Scientist: The target is a BON domain-containing protein from Burkholderiaceae, possibly just one domain of it, and the binder is a nanobody.

Target sequence: MTTENDMERIAVSANYEAVQYGKTVTGHVEFVARVADGSQGYDLTTRAQRAVARRLRVRVADVKILGVMSS

Starting design: EVQLVESGGGVVQPGGSLRLSCAASGFTISSYSMSWVRQAPGKGPEWVSSIDAEDDDLYYADSVKGRFTISRDNSKNTLYLQMNSLRPEDTALYYCARESRGGRYTLDKSSQGTLVTVSS

Predicted complex (target, then binder):
Amino acid sequence: MTTENDMERIAVSANYEAVQYGKTVTGHVEFVARVADGSQGYDLTTRAQRAVARRLRVRVADVKILGVMSS
Amino acid sequence: EVQLVESGGGVVQPGGSLRLSCAASGFTISSYSMSWVRQAPGKGPEWVSSIDAEDDDLYYADSVKGRFTISRDNSKNTLYLQMNSLRPEDTALYYCARESRGGRYTLDKSSQGTLVTVSS
């Protein structure tokens, strides 16, 4: 485990388009990402895809992330 | 044998706090995404919160965001849910669950549940 100072949590939000039960849906997801530092080295788009897939119970391949914001 | 044993439920007034614990045995808690689920009387299961195995990202249902915090202590093999600013609509049986691997986001093991009653 890295030190506590090397890991932080940031709020992430993303807009998405997904296919759920054969229909295209759009929406917004928020999650708290664990990152190494304030300089973003991680792919938040892939993590947002997983967040949406979990929320909607769909495959990651059925999710398109339209935009990501972090703070 | 894989087991999940939760504790910490009880009766609390609106605005109060409770901390639920879920002790895991038979597997390493950090190797799986873990979830809290609740079921209010007469309703179906409602997902509450998850912590992701891959990146340790935290996810919350809109109804609990800002009030509940999921965490885990890998040295104790235990998952937690800190519930603050509790409301009567949070009354439910709460249980923890392990997500299956392989990207299906299905729950393959669950605890029996602990009752949380929020009542004035």
């Amino acid at each position: 485990m890295t030190t506590e100072n090397d890991m932080e949590r940031i709020a992430v939000s993303a807009n998405y388009e997904a296919v759920q039960y054969g229909k295209t849906v759009t929406g917004h997801v928020e999650f708290v990402a664990r990152v190494a530092d304030g300089s973003q080295g991680y792919d938040l788009t892939t993590r947002a895809q997983r967040a949406v897939a979990r929320r909607l119970r769909v495959r990651v391949a059925d999710v398109k992330i339209l935009g990501v914001m972090s703070s | 044998e894989v087991q999940l044993v939760e504790s910490g439920g009880g009766v609390v007034q609106p605005g109060g706090s409770l901390r639920l614990s879920c002790a895991a045995s038979g597997f390493t808690i950090s190797s799986y995404s873990m979830s809290w689920v609740r079921q209010a009387p007469g309703k179906g299961p409602e997902w509450v919160s998850s912590i992701d195995a891959e990146d340790d990202d935290l996810y919350y249902a809109d109804s609990v965001k800002g009030r509940f915090t999921i965490s885990r202590d890998n040295s104790k093999n235990t998952l937690y849910l800190q519930m603050n600013s509790l409301r009567p609509e949070d009354t439910a049986l709460y249980y923890c669950a392990r997500e299956s691997r392989g990207g299906r986001y299905t729950l393959d093991k669950s605890s029996q549940g602990t009752l949380v009653t929020v009542s004035s």

How does this design sit?

Colleague: Every structure and binding effect here is computed rather than measured. Numbering is sequential along each chain, with no antibody scheme.

The nanobody meets an arginine-rich surface. In its CDR2 loop, Asp52 forms salt bridges with target Arg50 and Arg54, Asp55 with target Arg47 and Arg50, Asp56 with target Arg34, and Asp57 with target Arg47. Binder Leu58 pairs its backbone with target Val32, on a strand. Binder Tyr59 and Tyr105 rest against the target's helix, while binder Lys65 and Glu99 pair with target Glu30 and Arg54 respectively.

Scientist: Which binds more tightly, the starting nanobody or its Y59H+Y105Q mutant?

Colleague: The mutant is predicted to, and it becomes the working design. Just past CDR2, His59 keeps the tyrosine's packing against target Phe31 and Ala51 and adds a hydrogen bond to target Arg54. In CDR3, Tyr105 lies against target Ala53 and Arg54, whereas Gln105 only grazes target Val58. Binder Ser50 also gains contact with target Arg54, and binder Asp52 loses its bridge to target Arg50. The new hydrogen bond may help, but neither mutation is tested alone.

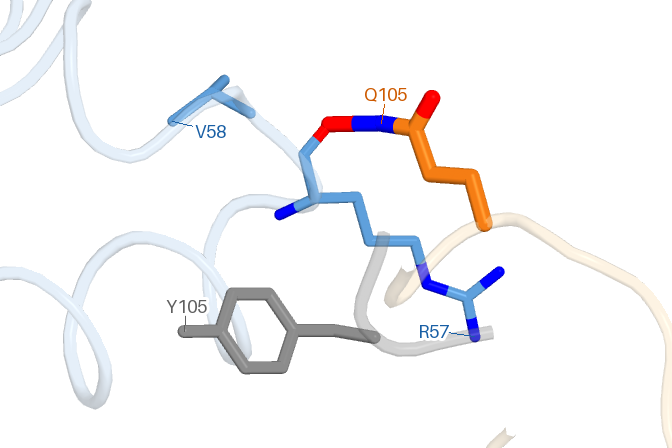
Y105Q beside target Arg57 and Val58, with the old side chain gray, the new one orange and target residues blue. Only one of the repeated predictions is pictured each time, with dashes for its possible hydrogen bonds; the description keeps to bonds found in a majority of the models.

Scientist: Where does D52E stand relative to the working design?

Colleague: Behind it in predicted binding, so Asp52 stays. Both acids form a salt bridge with target Arg54, so the contacts don't explain the drop. The longer glutamate may simply fit less comfortably.

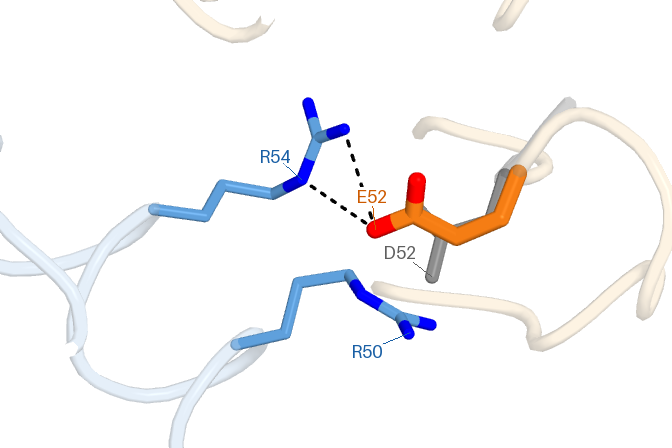
D52E with target Arg50 and Arg54.

Scientist: What's the binding outcome of D57R+L58H?

Colleague: A large predicted reduction, and the mutant can't be placed reliably. Binder Asp57 nestles against target Phe31 and Ala33, hydrogen-bonds to the backbone of target Arg34 and pairs with target Arg47. Binder Leu58 leans on target Arg9 and Val32. A positive charge facing Arg47 is a plausible problem, though the histidine may contribute.

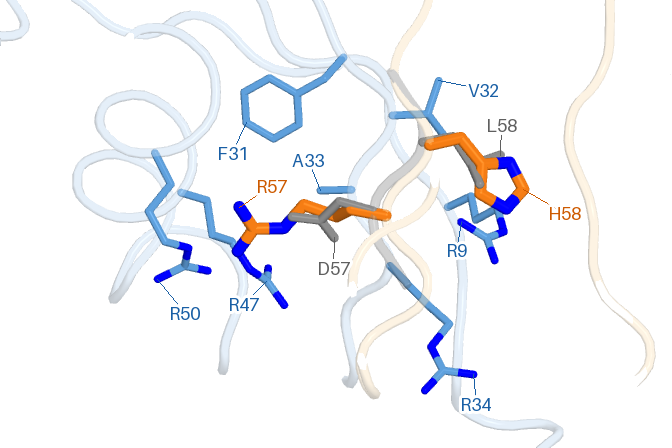
D57R+L58H among target Arg9, Phe31, Val32, Arg34 and Arg47.

Scientist: Is R104I favourable or unfavourable for binding?

Colleague: Neither; it looks neutral in the predictions and isn't kept. Arg104, in CDR3, has no lasting target contact. Isoleucine reaches target Arg59, but that added packing brings no evident benefit.

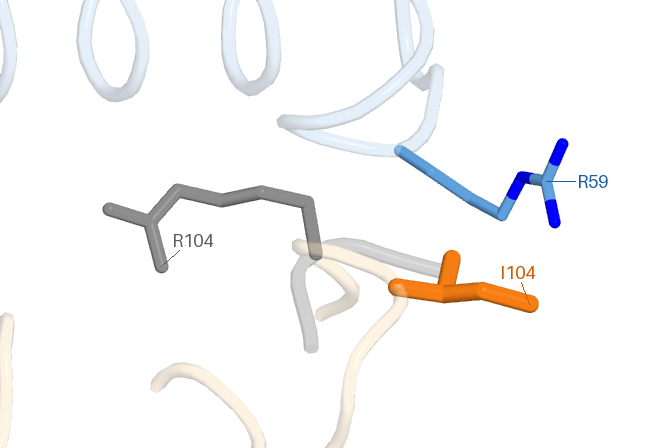
R104I with target Arg59.

Scientist: With D57E+L58H, would the binder hold on more firmly?

Colleague: No, it's expected to hold far less firmly, and no dependable pose emerges. Glutamate preserves the charge facing target Arg47, but its extra carbon may spoil the hydrogen bond to the target's Arg34 backbone. Replacing binder Leu58 could also disturb the pairing with target Val32.

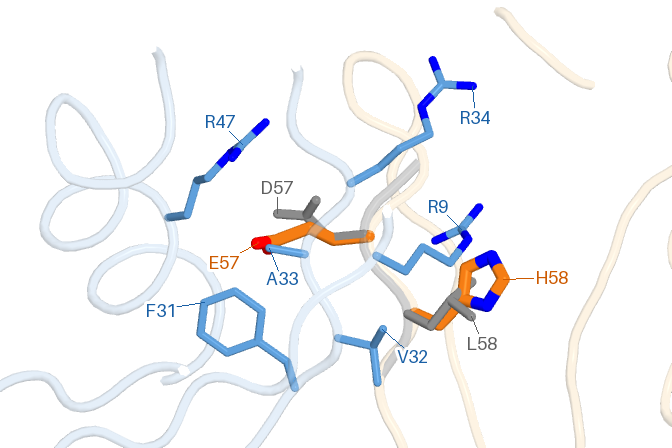
D57E+L58H near target Arg9, Val32, Arg34 and Arg47.

Scientist: Compare D56G with the working design: which binds more tightly?

Colleague: The working design, by a wide predicted margin. Binder Asp56 lies against target Arg34, forms a salt bridge with it and makes a backbone hydrogen bond to target Arg9. Glycine removes the charge and probably loosens the loop, and the mutant's placement is uncertain.

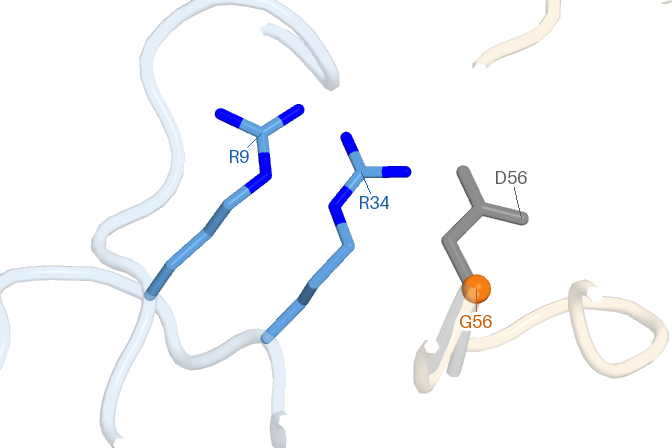
D56G with target Arg9 and Arg34.

Scientist: Where does D57W stand against the working design?

Colleague: Far behind in the predictions, with no trustworthy pose. Tryptophan can't replace the aspartate's salt bridge to target Arg47, and it's probably too bulky for the space beside target Phe31 and Ala33.

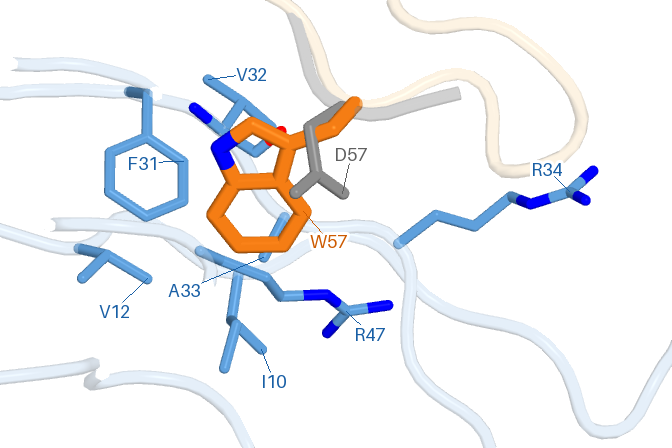
D57W amid target Phe31, Ala33, Arg34 and Arg47.

Scientist: What does E54W do to binding?

Colleague: It sharply reduces predicted binding and leaves the pose unresolved. Binder Glu54, in CDR2, has no stable target partner, so direct contacts don't explain this. Its charge may help attract the positive surface, or tryptophan may distort the loop.

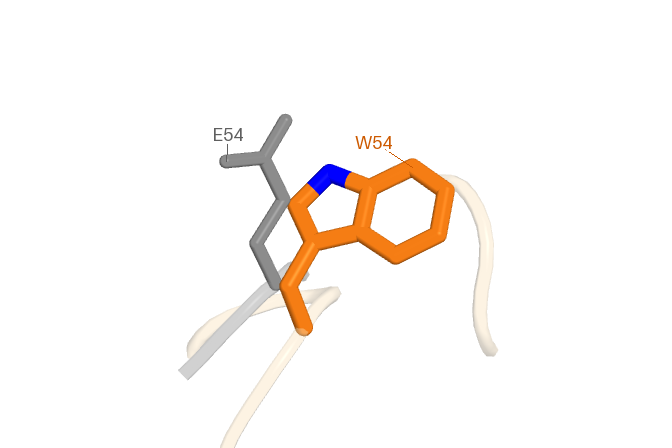
E54W, with no target residue close enough to draw.

Scientist: Does D57Q help or hurt binding?

Colleague: It's predicted to hurt greatly, with no reliable docking. Glutamine can still hydrogen-bond, but it's longer than aspartate and has no charge to offer target Arg47. Polarity alone seems insufficient here.

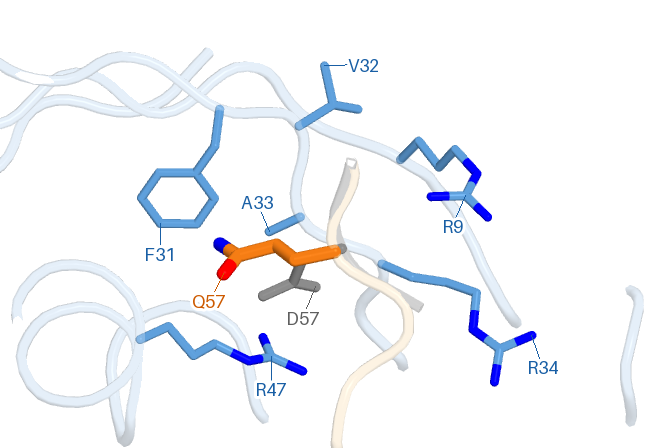
D57Q beside target Phe31, Ala33, Arg34 and Arg47.

Scientist: Would D56M give a firmer hold?

Colleague: No, the computed hold is much weaker and the pose unclear. Methionine could in principle lie along target Arg34, but it can't form the aspartate's salt bridge. Together with D56G, this suggests that the charge matters.

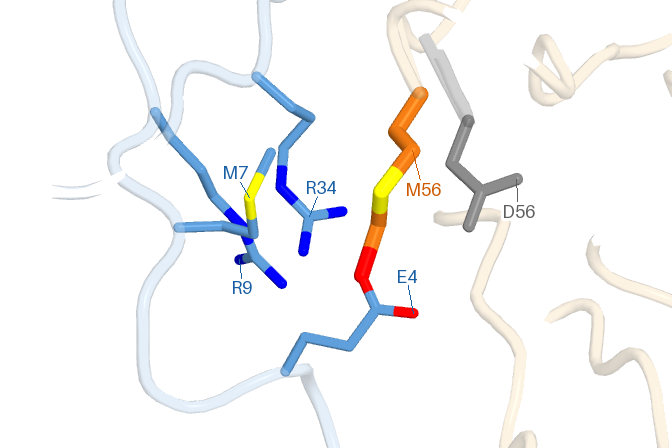
D56M with target Glu4, Met7, Arg9 and Arg34.

Scientist: Which binds more tightly, D55G+D56G or the working design?

Colleague: The predictions strongly favour the working design and can't settle where the mutant sits. It lacks both the Asp55 that pairs with target Arg47 and Arg50 and the Asp56 that pairs with target Arg34. Since D56G alone is so damaging, this says little about position 55.

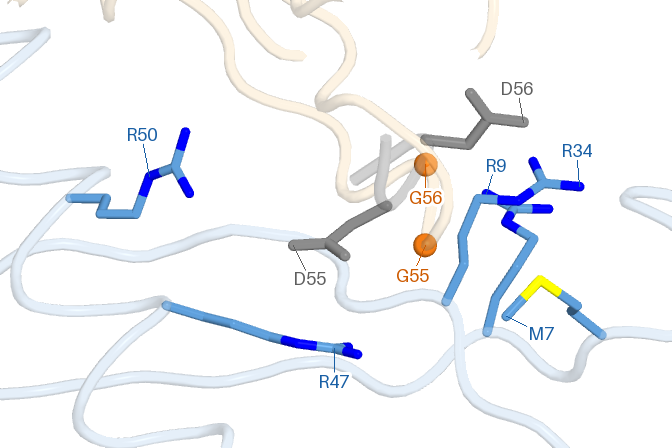
D55G+D56G near target Arg9, Arg34, Arg47 and Arg50.

Scientist: Where does D55L+R104P stand relative to the working design?

Colleague: Ahead in predicted binding, so both mutations join Y59H+Y105Q. Leu55 still touches target Arg47 but gives up the salt bridges to it and to target Arg50. Unlike the unengaged arginine, Pro104 settles against target Arg50, Ala53, Arg54 and Val60, and binder Gln105 gains packing against target Val58 and Arg59. Proline's compact ring may suit the nonpolar parts of those side chains and stiffen CDR3, but the two mutations' effects can't be separated.

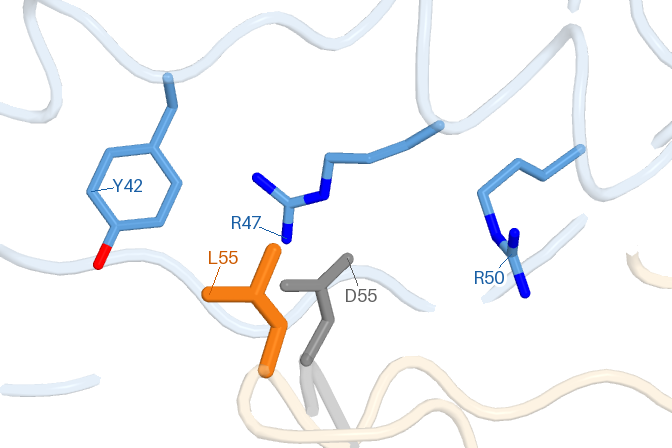
D55L with target Tyr42, Arg47 and Arg50.

Scientist: What's the binding outcome of S50Q+H59Q?

Colleague: A large computed loss, with no convincing pose. Binder Ser50, at the start of CDR2, and His59 both hydrogen-bond to target Arg54, and the histidine also rests on target Phe31 and Ala51. Glutamine may crowd the serine's site, lack the ring's flat packing surface, or both.

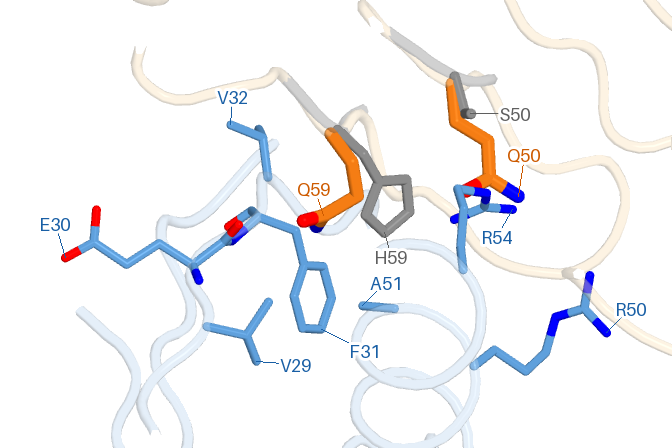
S50Q+H59Q around target Phe31, Ala51 and Arg54.

Scientist: Is G102D favourable or unfavourable?

Colleague: Strongly unfavourable as modelled, and the placement becomes doubtful. Binder Gly102 makes no persistent target contact, so no lost interaction accounts for it. CDR3 may need a backbone shape that glycine adopts easily. Adding an acid doesn't automatically help against a positive surface.

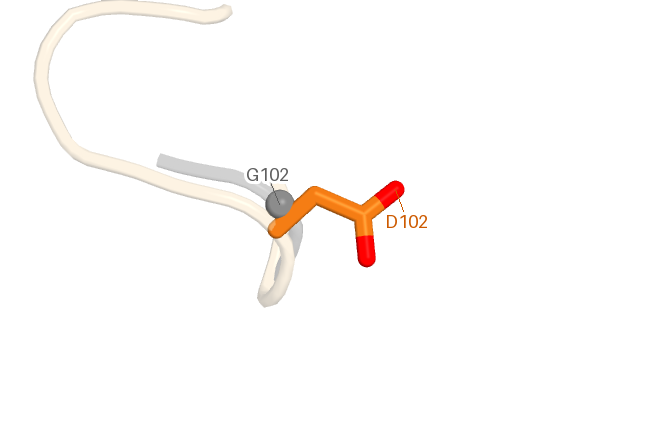
G102D, with no target residue within drawing distance.

Scientist: Would the binder grip more firmly with S33Y+D57E?

Colleague: No, far less firmly by prediction, with no clear binding arrangement. Binder Ser33, in CDR1, hydrogen-bonds to target Arg50, where tyrosine may be too large. Glutamate at 57 may again overshoot the aspartate's site between target Arg34 and Arg47. Either could be responsible.

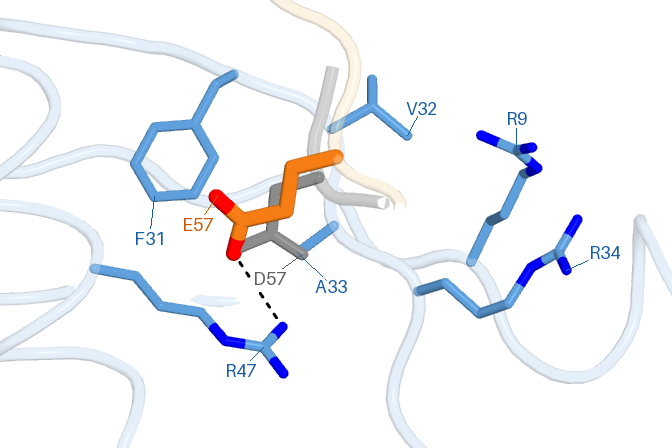
D57E beside target Phe31, Ala33, Arg34 and Arg47.

Scientist: Compare L58I+P104R with the working design: which binds more tightly?

Colleague: The working design is predicted to, by far. Ile58 keeps the backbone bond to target Val32 but loses leucine's contact with target Arg9. Arg104 trades proline's helix packing for contact with target Arg59, bringing like charges together. Binder Gln105 shifts from target Arg57 and Val58 to Arg50 and Arg54, and binder Glu99 loses a salt bridge to target Arg50. This fits a useful role for proline, though L58I may share the blame.

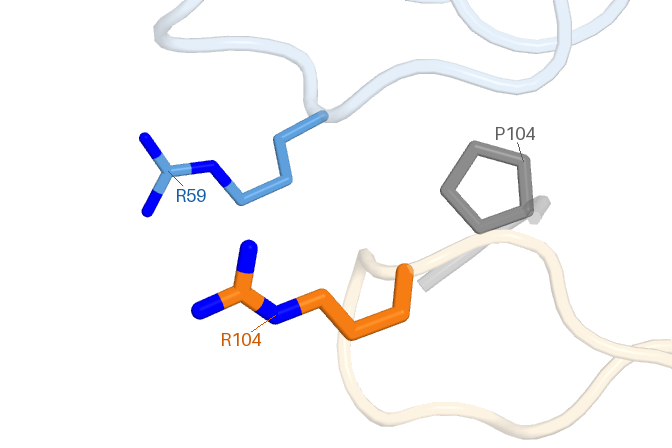
P104R with target Arg59.

Scientist: Where does D57E+L58F stand?

Colleague: Far behind the working design in predicted binding, and without a reliable pose. Phenylalanine may fit poorly where leucine meets target Arg9, and glutamate may miss the target's Arg34 backbone. Every mutant containing D57E fares badly, which casts suspicion on the longer acid, although it never appears alone.

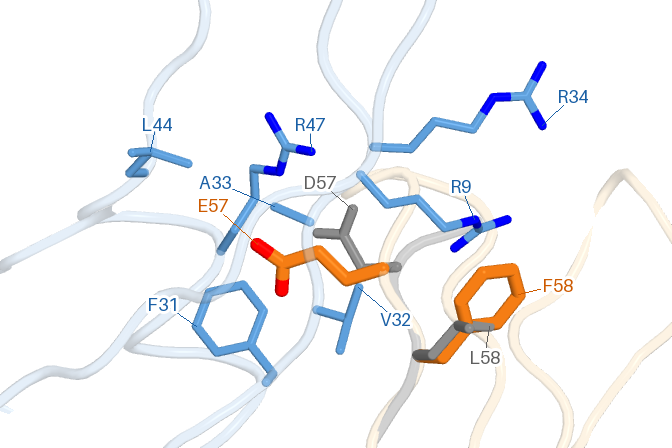
D57E+L58F among target Arg9, Phe31, Val32, Arg34 and Arg47.

Scientist: What happens to binding with D56V+E99G?

Colleague: It's predicted to fall steeply, leaving the pose uncertain. Valine can't keep the salt bridge from binder Asp56 to target Arg34, and glycine removes those from Glu99, at the base of CDR3, to target Arg50 and Arg54. Other replacements of Asp56 are costly alone, so Glu99's share is unknown.

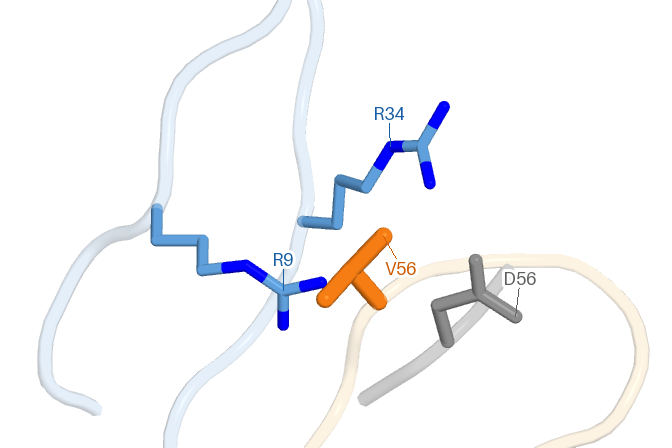
D56V with target Arg9 and Arg34.

Scientist: Is G103N favourable or unfavourable for binding?

Colleague: Favourable in the predictions, and it's carried forward. Neither glycine nor asparagine at this CDR3 position touches the target consistently. Elsewhere, binder Leu55 leaves target Arg47, and binder Lys65 no longer sits near the like-charged target Arg55. A subtle change in loop shape is possible, but the contacts don't clearly explain the gain.

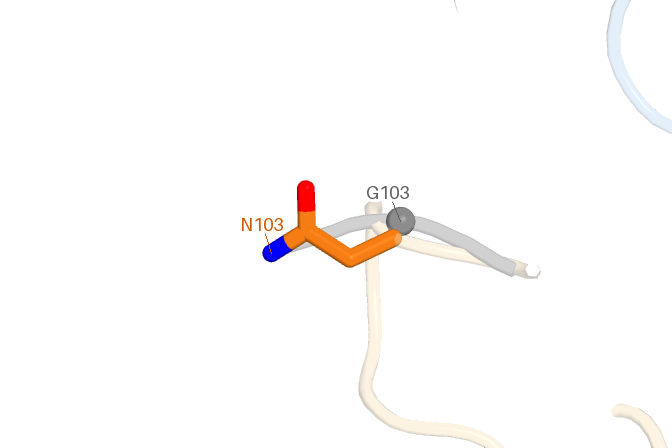
G103N, with no target residue near enough to show.

Scientist: Which design comes out best overall?

Colleague: The one carrying D55L+Y59H+G103N+R104P+Y105Q. It's predicted to bind far better than the start, with a confidently modelled interface.

Final design: EVQLVESGGGVVQPGGSLRLSCAASGFTISSYSMSWVRQAPGKGPEWVSSIDAELDDLHYADSVKGRFTISRDNSKNTLYLQMNSLRPEDTALYYCARESRGNPQTLDKSSQGTLVTVSS

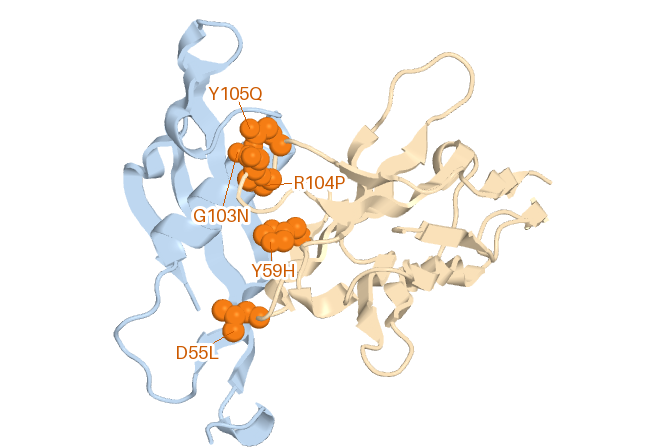
The whole final complex, with the target pale blue, the binder pale orange and side chains that differ from the start as orange spheres.

Scientist: What does this target want from a binder?

Colleague: The predictions favour precisely placed acids. The clearest are binder Asp56, facing target Arg34, and binder Asp57, linking target Arg47 with the target's strand. Beside them, binder Leu58 pairs with the backbone of target Val32, and binder His59 offers a ring to target Phe31 and Ala51. Target Arg54 is met by the binder's small Ser50, its Glu99 and its Asp52, where the shorter acid is preferred. Binder Lys65 adds a salt bridge to target Glu30.

In CDR3, the favoured combination is Asn103, a compact Pro104 against target Arg50, Arg54 and Val60, and Gln105 along target Arg57 and Val58. Of the retained mutations, only G103N is shown to help by itself, and the acid at binder position 55 appears dispensable, at least alongside Pro104.

The predictions argue against removing the charge at binder positions 56 or 57, lengthening the side chain at 57, or assuming that binder Glu54 and Gly102 are free to change because they make no steady contact.